# Reading an Antibody Interface on the Cro Regulator

The target is the Cro transcriptional regulator, a member of a family of small DNA-binding proteins. The binder is an antibody Fv, with heavy chain HC and light chain LC. Residues are numbered sequentially along each chain shown.

Target: MSSFKTIISHCGVIHIAKAAKISPRAVYKWLARDCLPRTEFTGETNYSEIISDLSGGTYSPDEVRAAGRYQPNQAA

Starting design: VH: EVQLLQSGAELVRPGALVKLSCKASGFTITSINVHWVKQRPEQGLEWFGWINPKYDYIIYDPKFQGKASITADTSSNTAYLQLSSLTSEDTAVYYCAGAKLRHRELPYWGQGTSVTVSS VL: DVLMTQTPLSLPVSLGDQASISCRSSQSLVASNGNNNLEWYLQKPGQSPKLLIYKASNRASGVPDRFSGSGSGTDFTLKISRVEAEDLGVYYCFQGLHYPYTFGGGTKLEIK

Co-folded model of the target and the binder:
């Protein structure tokens, strides 16, 4: 399980969706892509800060953002 | 500067219910996570839950689910712990402890509230 | 639950001695970001616990440098290079990675 998926699982999809005021479908979409949406890296959203808060401080916003940055999939 | 001020000692009978308070001073309670820790007489520390008051997000130790109810009231800047169906096993000092948001460590501790359950 | 085993349960020392306290966890405390989610607390008689060390090896603000934490994964150590009277009390390790979070059973540091 990727570090991004581990972080999301630690916090819980439903809890993230509620705190971020988005649908759970949006969070499941992040999981399917193994990355956060583009808006998080343009500064338009603060999802990494919210996820960090829900982690109880286990992960900093920068660590969440780094884990959720787009990376090419494994050769599959 | 940051202080967590807990309510006074409670002497109660078995089967009763108590509600303990933990008031934040020098900051707003939404700027921290509040953890609750139990210490039975001459025994160790036992964590049993935390709340993020900003998101009303609560995690319990399953062993305390139903026994403990953790809440926060942002308007009074206070976190609460309600204990129900009290028995002699609930006799303990109950601490609240605070972490800054995005920090895991607990640098801020209340003075503890002693709860004594006697027949 | 993650079991946190501290040894020794009681550690009698003379002032000025080095003290070493062990904490072993039943599961790894390394998060996916590489951090060890292990803290050390001191509870002096009649007082609330006080944070000493977080992330296994970082000293909290105001903690003297005679305190040092080390270890990774499942095995952790707290060392006090020169014990002073103010260091007496019960030391607890604490893991904050796996719910429910758990403390070790405590190590009482006391004068011989």
């Amino acid at each position: 399980m990727s570090s991004f998926k581990t972080i999301i699982s630690h916090c819980g999809v439903i809890h993230i969706a509620k705190a971020a005021k988005i649908s759970p479908r949006a969070v499941y979409k992040w999981l399917a892509r193994d990355c956060l949406p583009r808006t998080e890296f343009t500064g338009e959203t603060n999802y990494s800060e919210i996820i960090s808060d829900l982690s109880g401080g286990t992960y900093s916003p920068d660590e969440v953002r780094a884990a959720g940055r787009y990376q090419p999939n494994q050769a599959a | 500067e940051v202080q967590l001020l807990q309510s006074g000692a409670e002497l109660v009978r078995p089967g009763a219910l108590v509600k303990l308070s933990c008031k934040a001073s020098g900051f707003t309670i939404t700027s921290i996570n509040v953890h609750w820790v139990k210490q039975r007489p001459e025994q160790g520390l036992e964590w049993f839950g935390w709340i993020n008051p900003k998101y009303d997000y609560i995690i319990y130790d399953p062993k305390f689910q139903g026994k403990a109810s953790i809440t926060a009231d942002t308007s009074s800047n206070t976190a609460y712990l309600q204990l129900s169906s009290l028995t002699s096993e609930d006799t303990a000092v109950y601490y609240c402890a605070g972490a800054k948001l995005r920090h895991r460590e607990l640098p801020y501790w209340g003075q503890g509230t002693s709860v004594t359950v006697s027949s | 639950d993650v079991l946190m085993t501290q040894t020794p349960l009681s550690l009698p020392v003379s002032l000025g001695d080095q003290a070493s306290i062990s904490c072993r966890s039943s599961q790894s405390l390394v998060a996916s970001n590489g951090n060890n989610n292990l803290e050390w607390y001191l509870q002096k008689p009649g007082q609330s616990p006080k944070l000493l060390i977080y992330k296994a090896s970082n000293r909290a603000s105001g903690v003297p440098d005679r305190f040092s934490g080390s270890g990774s994964g499942t095995d952790f150590t707290l060392k006090i290079s020169r014990v002073e009277a103010e260091d007496l009390g019960v030391y607890y390790c604490f893991q904050g990675l796996h719910y429910p979070y758990t403390f070790g059973g405590g190590t009482k540091l006391e004068i011989k």

All structures and binding effects described here are predictions computed from models, not measurements.

In the starting pose, the heavy chain covered a helical surface of the target. HC Tyr55 lay against target Ala19, Ile50, Asp53 and Leu54 and hydrogen-bonded to Asp53. HC Tyr57 reached His15, Leu54 and the backbone of Cys11, and HC Arg102 formed a salt bridge with Asp53. HC Trp50 covered Gly56. The light chain took the neighboring loop: LC Ala31 and Ser32 met target Tyr59, while LC Asn33 hydrogen-bonded to Glu63 and to the backbone of Thr58. This was the first working design.

## HC Asn33→Asp / HC Leu101→Thr

These swaps fell in CDR-H1 and CDR-H3. Together they were predicted to be severely harmful, so the working design stayed as it was. Both original residues made only slight contact with target Asp53, and Asn33 also grazed Gly56. With the swaps in place, the model gave no placement that could be trusted. A likely contributor is the new negative charge at HC 33, close to the negative Asp53, though the pair was not separated.

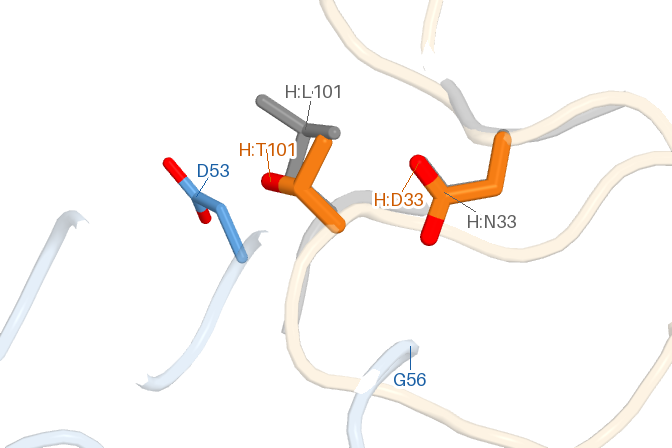
HC Asn33→Asp / HC Leu101→Thr laid onto the working design's pose, near target Asp53 and Gly56; old side chains are gray, new ones orange and target residues blue. In every panel, a dashed line is a polar contact in that particular model; the text goes by what most predictions agree on, which may be fewer bonds.

## HC Arg102→Gln

This swap changed one CDR-H3 residue. It was predicted to be helpful, and it was carried forward. Arg102 had touched target Glu49, Asp53 and Pro61 and held a salt bridge to Asp53. Gln102 lay against Ser52, Asp53 and Pro61, with its backbone hydrogen-bonded to Asp53. Around it, HC Asn52 and Tyr57 gained hydrogen bonds to Asp53 while Tyr55 lost its own, and HC Trp50 left Gly56. The contacts show a rearrangement around Asp53 but not why it should be better.

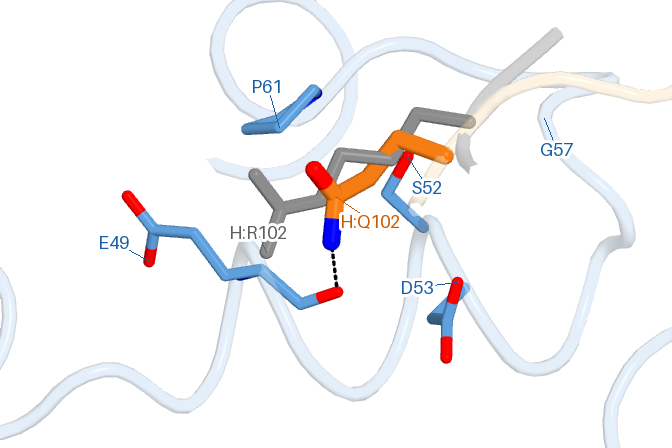
HC Arg102→Gln with target Glu49, Ser52, Asp53, Gly57 and Pro61.

## LC Tyr99→Arg

Here a CDR-L3 tyrosine became arginine. The prediction was severely harmful, and the swap was dropped. Tyr99 had only brushed target Leu54, yet the variant lost any dependable pose. A charged side chain is plausibly a poor substitute for an aromatic one beside nonpolar Leu54. Because this was a single swap, the effect belongs to it alone.

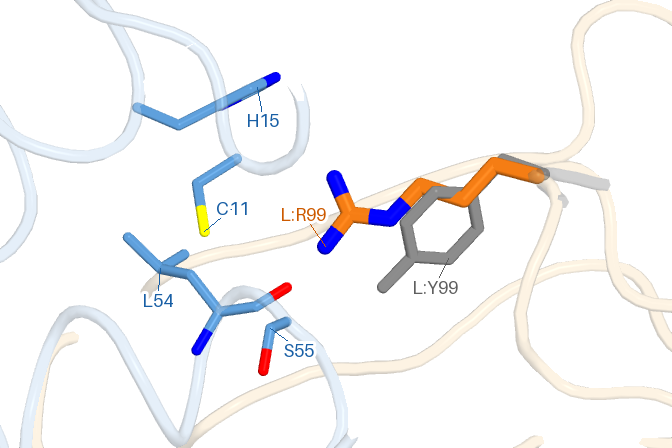
LC Tyr99→Arg laid onto the working design's pose, with target Cys11, His15, Leu54 and Ser55.

## HC Leu101→Tyr / LC Asn33→Asp

One swap lay in CDR-H3, the other in CDR-L1. The pair was predicted to be severely harmful, leaving the working design unchanged. HC Leu101 had made only marginal contact with target Asp53. LC Asn33 had done more, touching Tyr59 and hydrogen-bonding to Glu63 and to the backbone of Thr58. Neither replacement could be placed reliably. Asp33 would bring negative charge toward Glu63, a probable cost, but the share owed to Tyr101 is unknown.

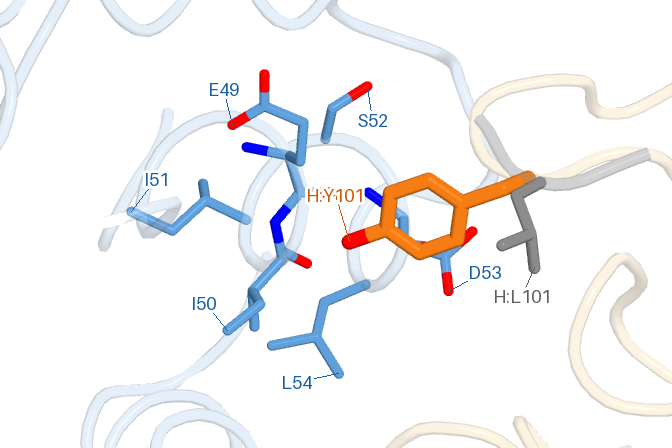
HC Leu101→Tyr laid onto the working design's pose, with target Glu49, Ile50, Ile51, Ser52, Asp53 and Leu54.

## HC Tyr57→Trp / HC Arg104→Asn / LC Ser32→Ile

This variant altered CDR-H2, CDR-H3 and CDR-L1 at once. It was predicted to be harmless, with no real gain, and was not adopted. Tyr57 had met target Ala19 and Leu54 and hydrogen-bonded to Asp53; Trp57 met Ala19, Ile50 and Asp53 and hydrogen-bonded to the backbone of Ala19. Asn104 kept the backbone-to-backbone hydrogen bond with Gly56 but lost Arg104's side-chain bonds to Gly56 and Thr58. LC Ile32 gave up the side-chain bond to Tyr59 and instead touched Ser3, Thr6 and Tyr59. Gains and losses may simply have offset one another.

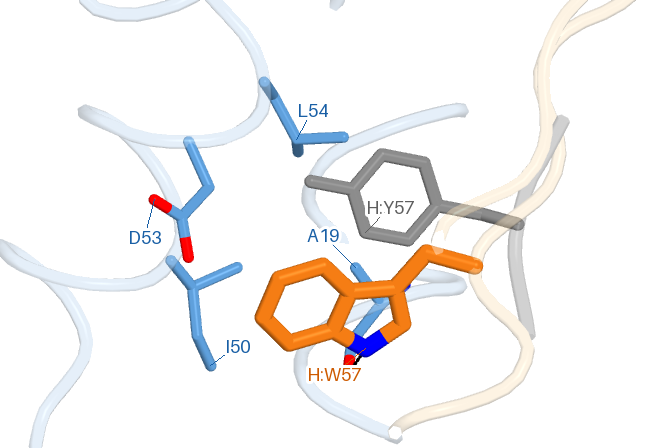
HC Tyr57→Trp with target Ala19, Ile50, Asp53 and Leu54.

## LC Leu97→Ser / LC Tyr99→Glu

Both swaps sat in CDR-L3. They were predicted to be severely harmful and went no further. Leu97 had lightly touched target His10 and Thr58, and Tyr99 had skimmed Leu54; afterward the model could not position the complex with confidence. Replacing two largely nonpolar surfaces with polar or charged ones probably weakened this edge. The result also agrees with the failure of arginine at LC 99, although Ser97 may have contributed.

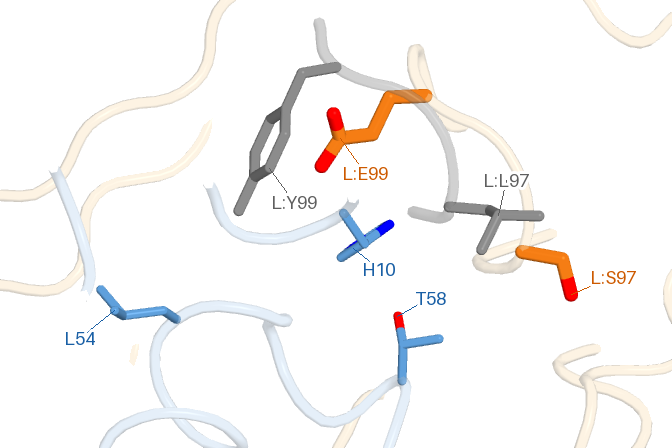
LC Leu97→Ser / LC Tyr99→Glu with target His10, Leu54 and Thr58.

## HC Asn52→Asp / HC Ile58→Asp / HC Gln102→Leu

Two CDR-H2 swaps were joined to one in CDR-H3. The set was predicted to be severely harmful, and the working design held. Asn52 had hydrogen-bonded to target Asp53, Gln102 had covered Ser52, Asp53 and Pro61, and Ile58 had made no steady contact. None of the three new residues had a trustworthy placement. An aspartate at HC 52 would face Asp53 with like charge, which is a reasonable suspect but not an isolated cause.

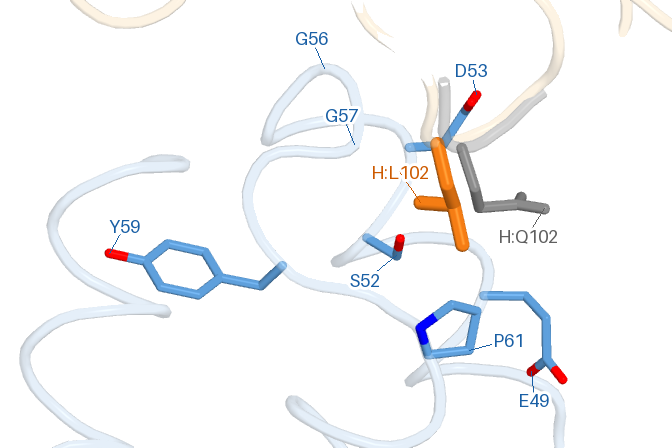
HC Gln102→Leu laid onto the working design's pose, with target Glu49, Ser52, Asp53, Gly56, Gly57, Tyr59 and Pro61.

## HC Ile58→Val

This variant shortened one nonpolar side chain in CDR-H2. It was predicted to be harmless, and the working design was kept. Ile58 had no steady contact with the target, and Val58 came only to the margin of target Lys18. A small change between similar side chains, away from the main contacts, would be expected to matter little.

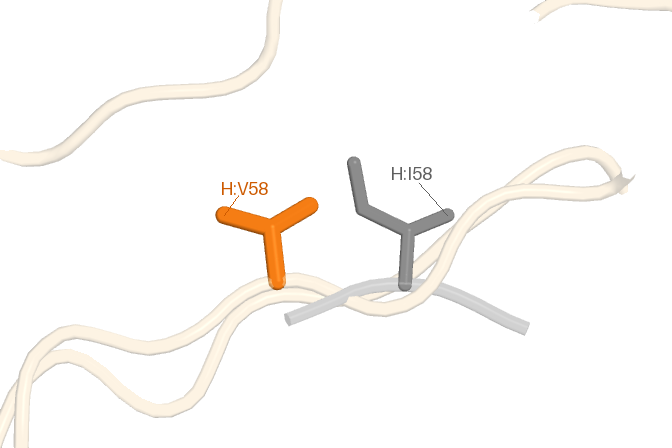
HC Ile58→Val, with no target residue close enough to be drawn.

## HC Arg104→Thr

The next swap replaced a long, positive CDR-H3 side chain with a short, neutral one. This too was predicted to be harmless, and it was not carried forward. Arg104 had hydrogen-bonded to target Gly56 through both backbone and side chain, and also to Thr58. Thr104 retained only its contact with Gly56. In this setting, the lost hydrogen bonds apparently added little to predicted binding.

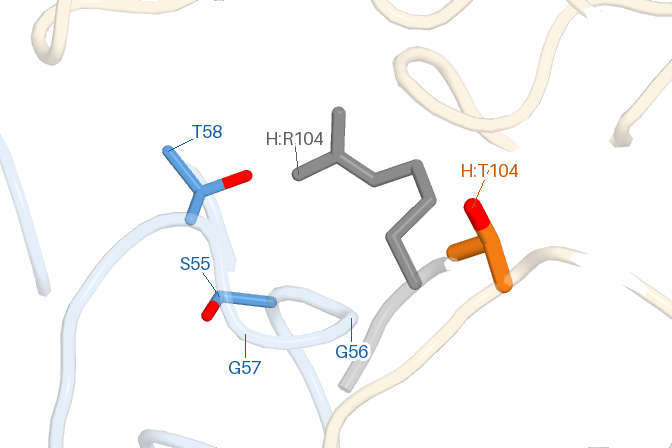
HC Arg104→Thr with target Ser55, Gly56, Gly57 and Thr58.

## HC Asn52→Leu / HC Tyr57→Leu / LC Asn33→Tyr

Two CDR-H2 residues and one in CDR-L1 changed together. The combination was predicted to be helpful and became the working design. HC Asn52 gave up its hydrogen bond to target Asp53, and Leu52 settled against Leu54. Leu57 exchanged Tyr57's contacts with Ala19, Leu54 and Asp53 for His15 and Lys18. LC Tyr33 touched Tyr59 and Glu63 and hydrogen-bonded to the Glu63 backbone, while HC Tyr55 regained its bond to Asp53. The nonpolar match between Leu52 and Leu54 may have helped, but the three swaps share the credit.

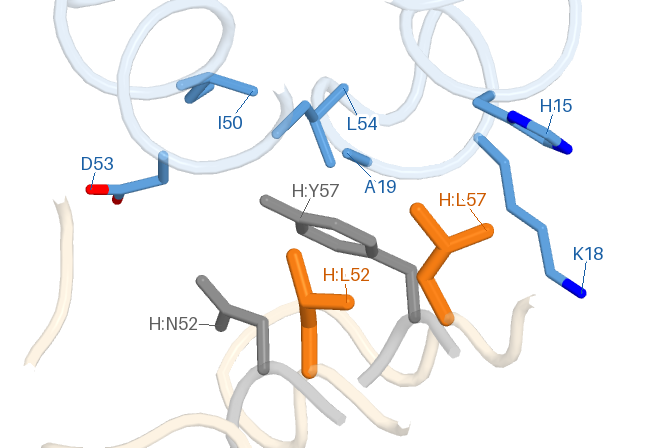
HC Asn52→Leu / HC Tyr57→Leu with target His15, Lys18, Ala19, Ile50, Asp53 and Leu54.

## HC Gln102→Arg

This swap restored the original CDR-H3 arginine in the new context. It was predicted to be harmless, neither improving nor damaging the working design, which remained in place. Gln102 had contacted target Ser52, Asp53 and Pro61 and hydrogen-bonded to Asp53. Arg102 kept those neighbors, added Gly57 and formed a salt bridge with Asp53. Elsewhere, LC Ala31 lost Tyr59 and LC Tyr33 lost its bond to the Glu63 backbone, which may have balanced the added charge pairing.

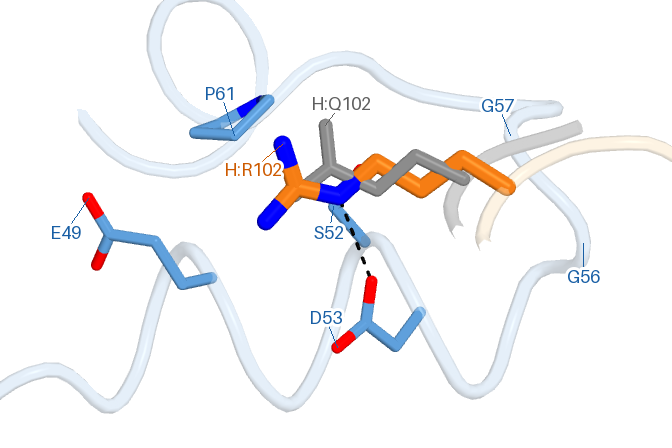
HC Gln102→Arg with target Glu49, Ser52, Asp53, Gly56, Gly57 and Pro61.

## HC Tyr55→Thr / HC Leu57→Pro / HC Arg104→Asp

Here two CDR-H2 swaps accompanied one in CDR-H3. Predicted to be severely harmful, the variant was set aside. Tyr55 had been central, touching target Ala19, Ile50 and Asp53 and hydrogen-bonding to Asp53. Leu57 had covered His15 and Lys18, and Arg104 had paired backbone to backbone with Gly56. No reliable pose survived. Threonine is too small to replace tyrosine's broad contact, a likely part of the loss, but the other two swaps cannot be excluded.

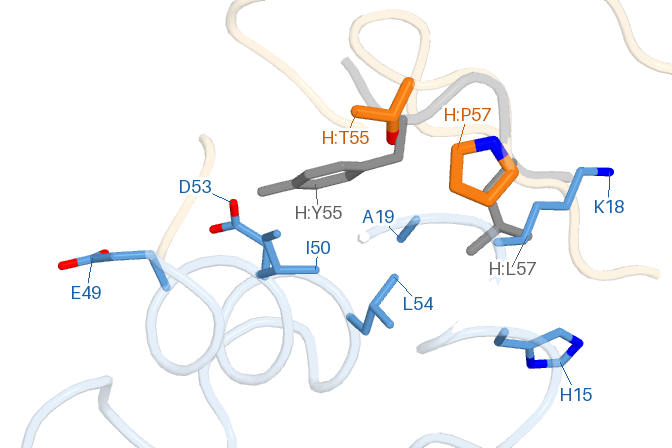
HC Tyr55→Thr / HC Leu57→Pro laid onto the working design's pose, with target His15, Lys18, Ala19, Glu49, Ile50, Asp53 and Leu54.

## HC Leu52→Gly / LC Ser32→Pro

This pair spanned CDR-H2 and CDR-L1. It was predicted to be harmful, and neither swap was retained. Leu52 had rested on target Leu54, whereas Gly52 had no steady contact. LC Pro32 actually touched more than Ser32 had, meeting Ser3 and Tyr59. Meanwhile HC Tyr55 lost its hydrogen bond to Asp53, and HC Ile59 moved off His15. Loss of the nonpolar side chain at HC 52 is one plausible reason, with proline's part unresolved.

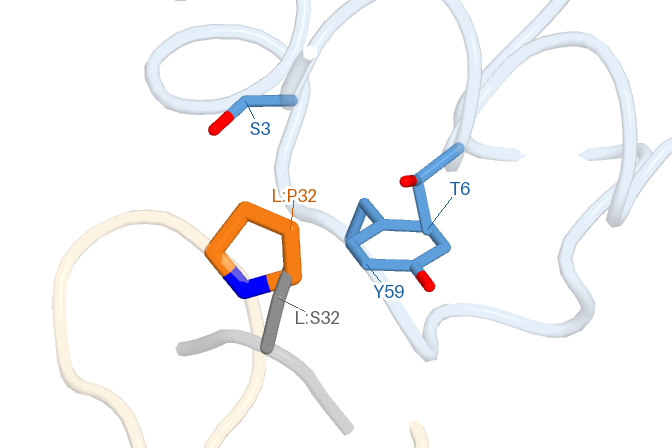
LC Ser32→Pro with target Ser3, Thr6 and Tyr59.

## HC Ile58→Val / HC Leu101→Trp

The valine swap returned, now beside a CDR-H3 tryptophan. The pair was predicted to be helpful and was carried forward as the working design. Position HC 58 still made no steady contact. Leu101 had only grazed target Asp53, while Trp101 lay firmly against it. HC Gln102 shifted from touching Ser52 and Asp53 to touching Gly57, and gained a hydrogen bond to Ser52. Since Val58 alone had been neutral in an earlier background, the larger Trp101 surface is the likelier source of the gain.

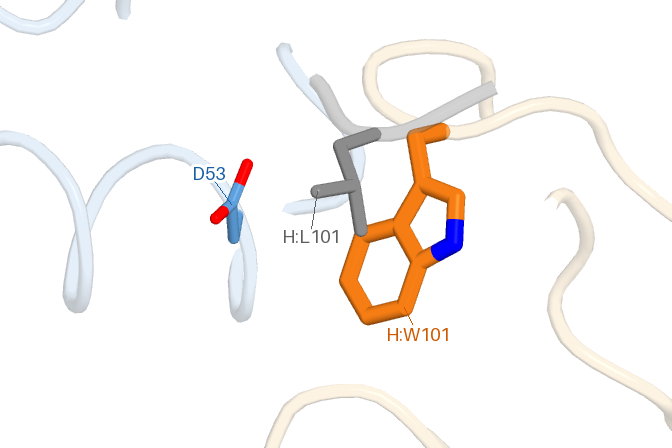
HC Leu101→Trp with target Asp53.

## HC Arg104→His / LC Tyr99→Arg

These swaps fell in CDR-H3 and CDR-L3. They were predicted to be harmful, and the working design was unchanged. His104 hydrogen-bonded to the target Gly56 backbone and to Thr58, replacing Arg104's bonds to the Ser55 backbone and Gly56. LC Tyr99 had covered His15; Arg99 instead hydrogen-bonded to the backbones of Cys11 and Leu54. LC Leu97 also left His10, and LC Asn37 lost its bond to Thr58. The new polar bonds evidently did not make up for the lost contacts, though the pair leaves the blame shared.

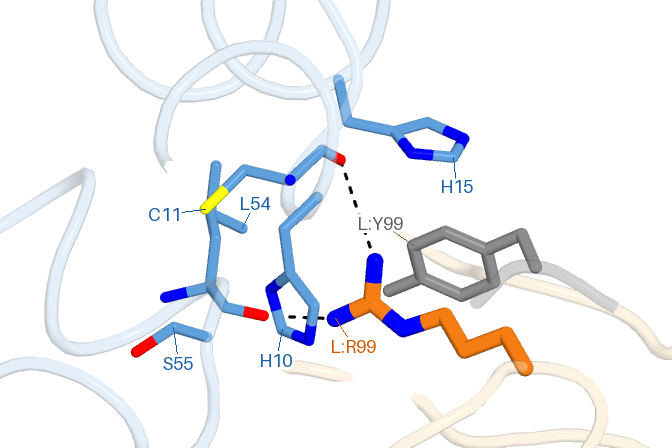
LC Tyr99→Arg with target His10, Cys11, His15, Leu54 and Ser55.

## HC Asn33→Ser / HC Gln102→Arg / LC Tyr33→Asn

This variant touched CDR-H1, CDR-H3 and CDR-L1. It was predicted to be harmful and was not kept. HC 33 made no steady contact before or after. Arg102 formed salt bridges with target Glu49 and Asp53, but HC Lys54 lost its own to Asp53. LC Asn33 touched Tyr59 and Glu63 and hydrogen-bonded to Glu63 and the Thr58 backbone, where Tyr33 had only lain against Glu63. By count of interactions the variant looks richer, so the listed contacts do not explain its decline.

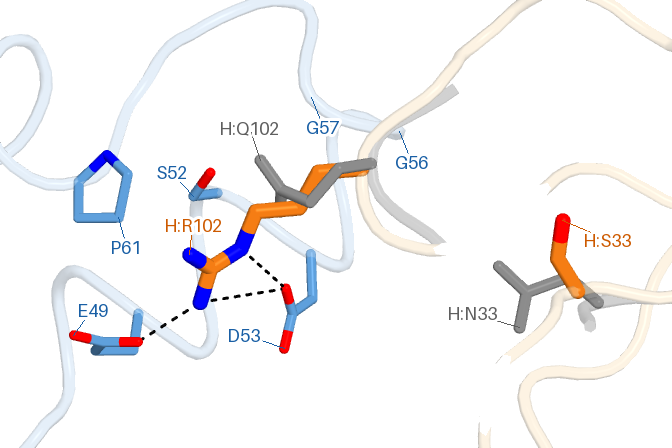
HC Asn33→Ser / HC Gln102→Arg with target Glu49, Ser52, Asp53, Gly56, Gly57 and Pro61.

## HC Trp101→Leu / LC Gly96→Ser

One swap reversed the CDR-H3 tryptophan; the other altered CDR-L3. Together they were predicted to be harmful, so the working design stood. Leu101 was reduced to a glancing contact with target Asp53, and LC 96 had no steady contact in either form. LC Ala31 also lost Tyr59, and LC Asn37 its bond to Thr58. The smaller surface at HC 101 is a reasonable explanation, but Ser96 was not tested separately.

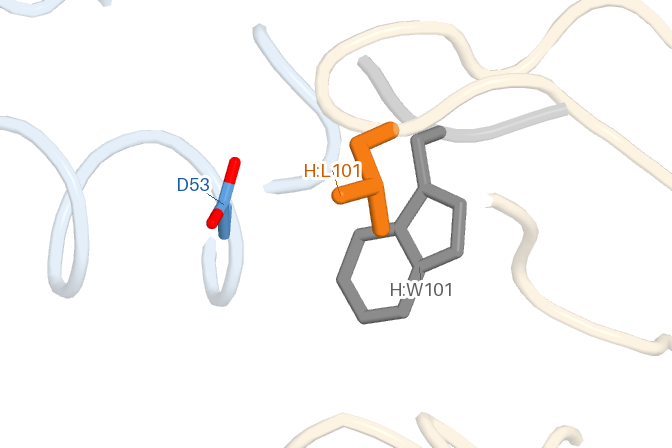
HC Trp101→Leu with target Asp53.

## The final design

The best design was the one carrying HC Asn52→Leu / HC Tyr57→Leu / HC Ile58→Val / HC Leu101→Trp / HC Arg102→Gln / LC Asn33→Tyr. Relative to the start, these swaps together were predicted to be strongly helpful, with a confident modelled interface.

Final design: VH: EVQLLQSGAELVRPGALVKLSCKASGFTITSINVHWVKQRPEQGLEWFGWILPKYDLVIYDPKFQGKASITADTSSNTAYLQLSSLTSEDTAVYYCAGAKWQHRELPYWGQGTSVTVSS VL: DVLMTQTPLSLPVSLGDQASISCRSSQSLVASYGNNNLEWYLQKPGQSPKLLIYKASNRASGVPDRFSGSGSGTDFTLKISRVEAEDLGVYYCFQGLHYPYTFGGGTKLEIK

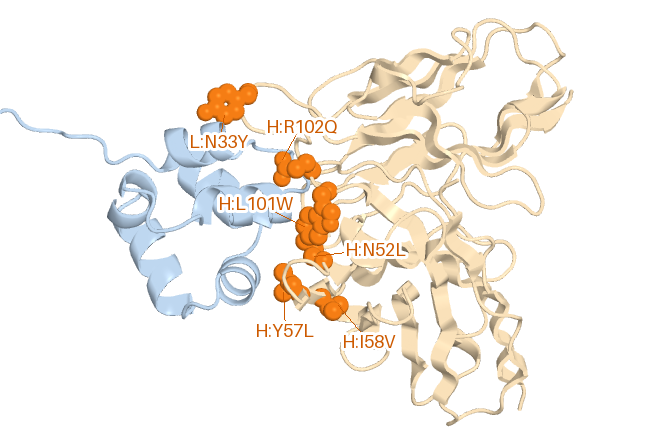
The whole final complex, with the target pale blue, the binder pale orange and the side chains that differ from the start shown as orange spheres.

## What this target wants from a binder

The predictions favor a heavy chain centered on target Asp53 and Leu54. HC Tyr55 combines broad contact with a hydrogen bond to Asp53 and is best left in place. HC 52 and 57 accept leucine, which reaches Leu54 and, at 57, Lys18; glycine at 52 and proline at 57 appeared only in losing combinations. At HC 101, tryptophan is favored over leucine, while threonine and tyrosine came up only in failed pairs. HC Lys54 adds a salt bridge to Asp53.

HC 102 depends on context: glutamine beat arginine at first, then the two were equivalent. HC 104 tolerated threonine alone, so its side-chain hydrogen bonds seem dispensable. HC 58 can be isoleucine or valine.

On the light chain, Tyr99 should stay aromatic beside His15 and Leu54; arginine there failed alone and lost again in a pair. LC Leu97 and His98 cover His10, Ala31 and Ser32 meet Tyr59, and Tyr33 sits by Glu63, though its benefit was never isolated.

Above all, the predictions advise against adding acidic residues near Asp53, Glu49 and Glu63. Every variant that introduced one lost its reliable pose, although always alongside other swaps. More polar bonds were no guarantee of a better prediction; well-placed nonpolar and aromatic surface, with Asp53 still engaged, was the more consistent companion of improvement.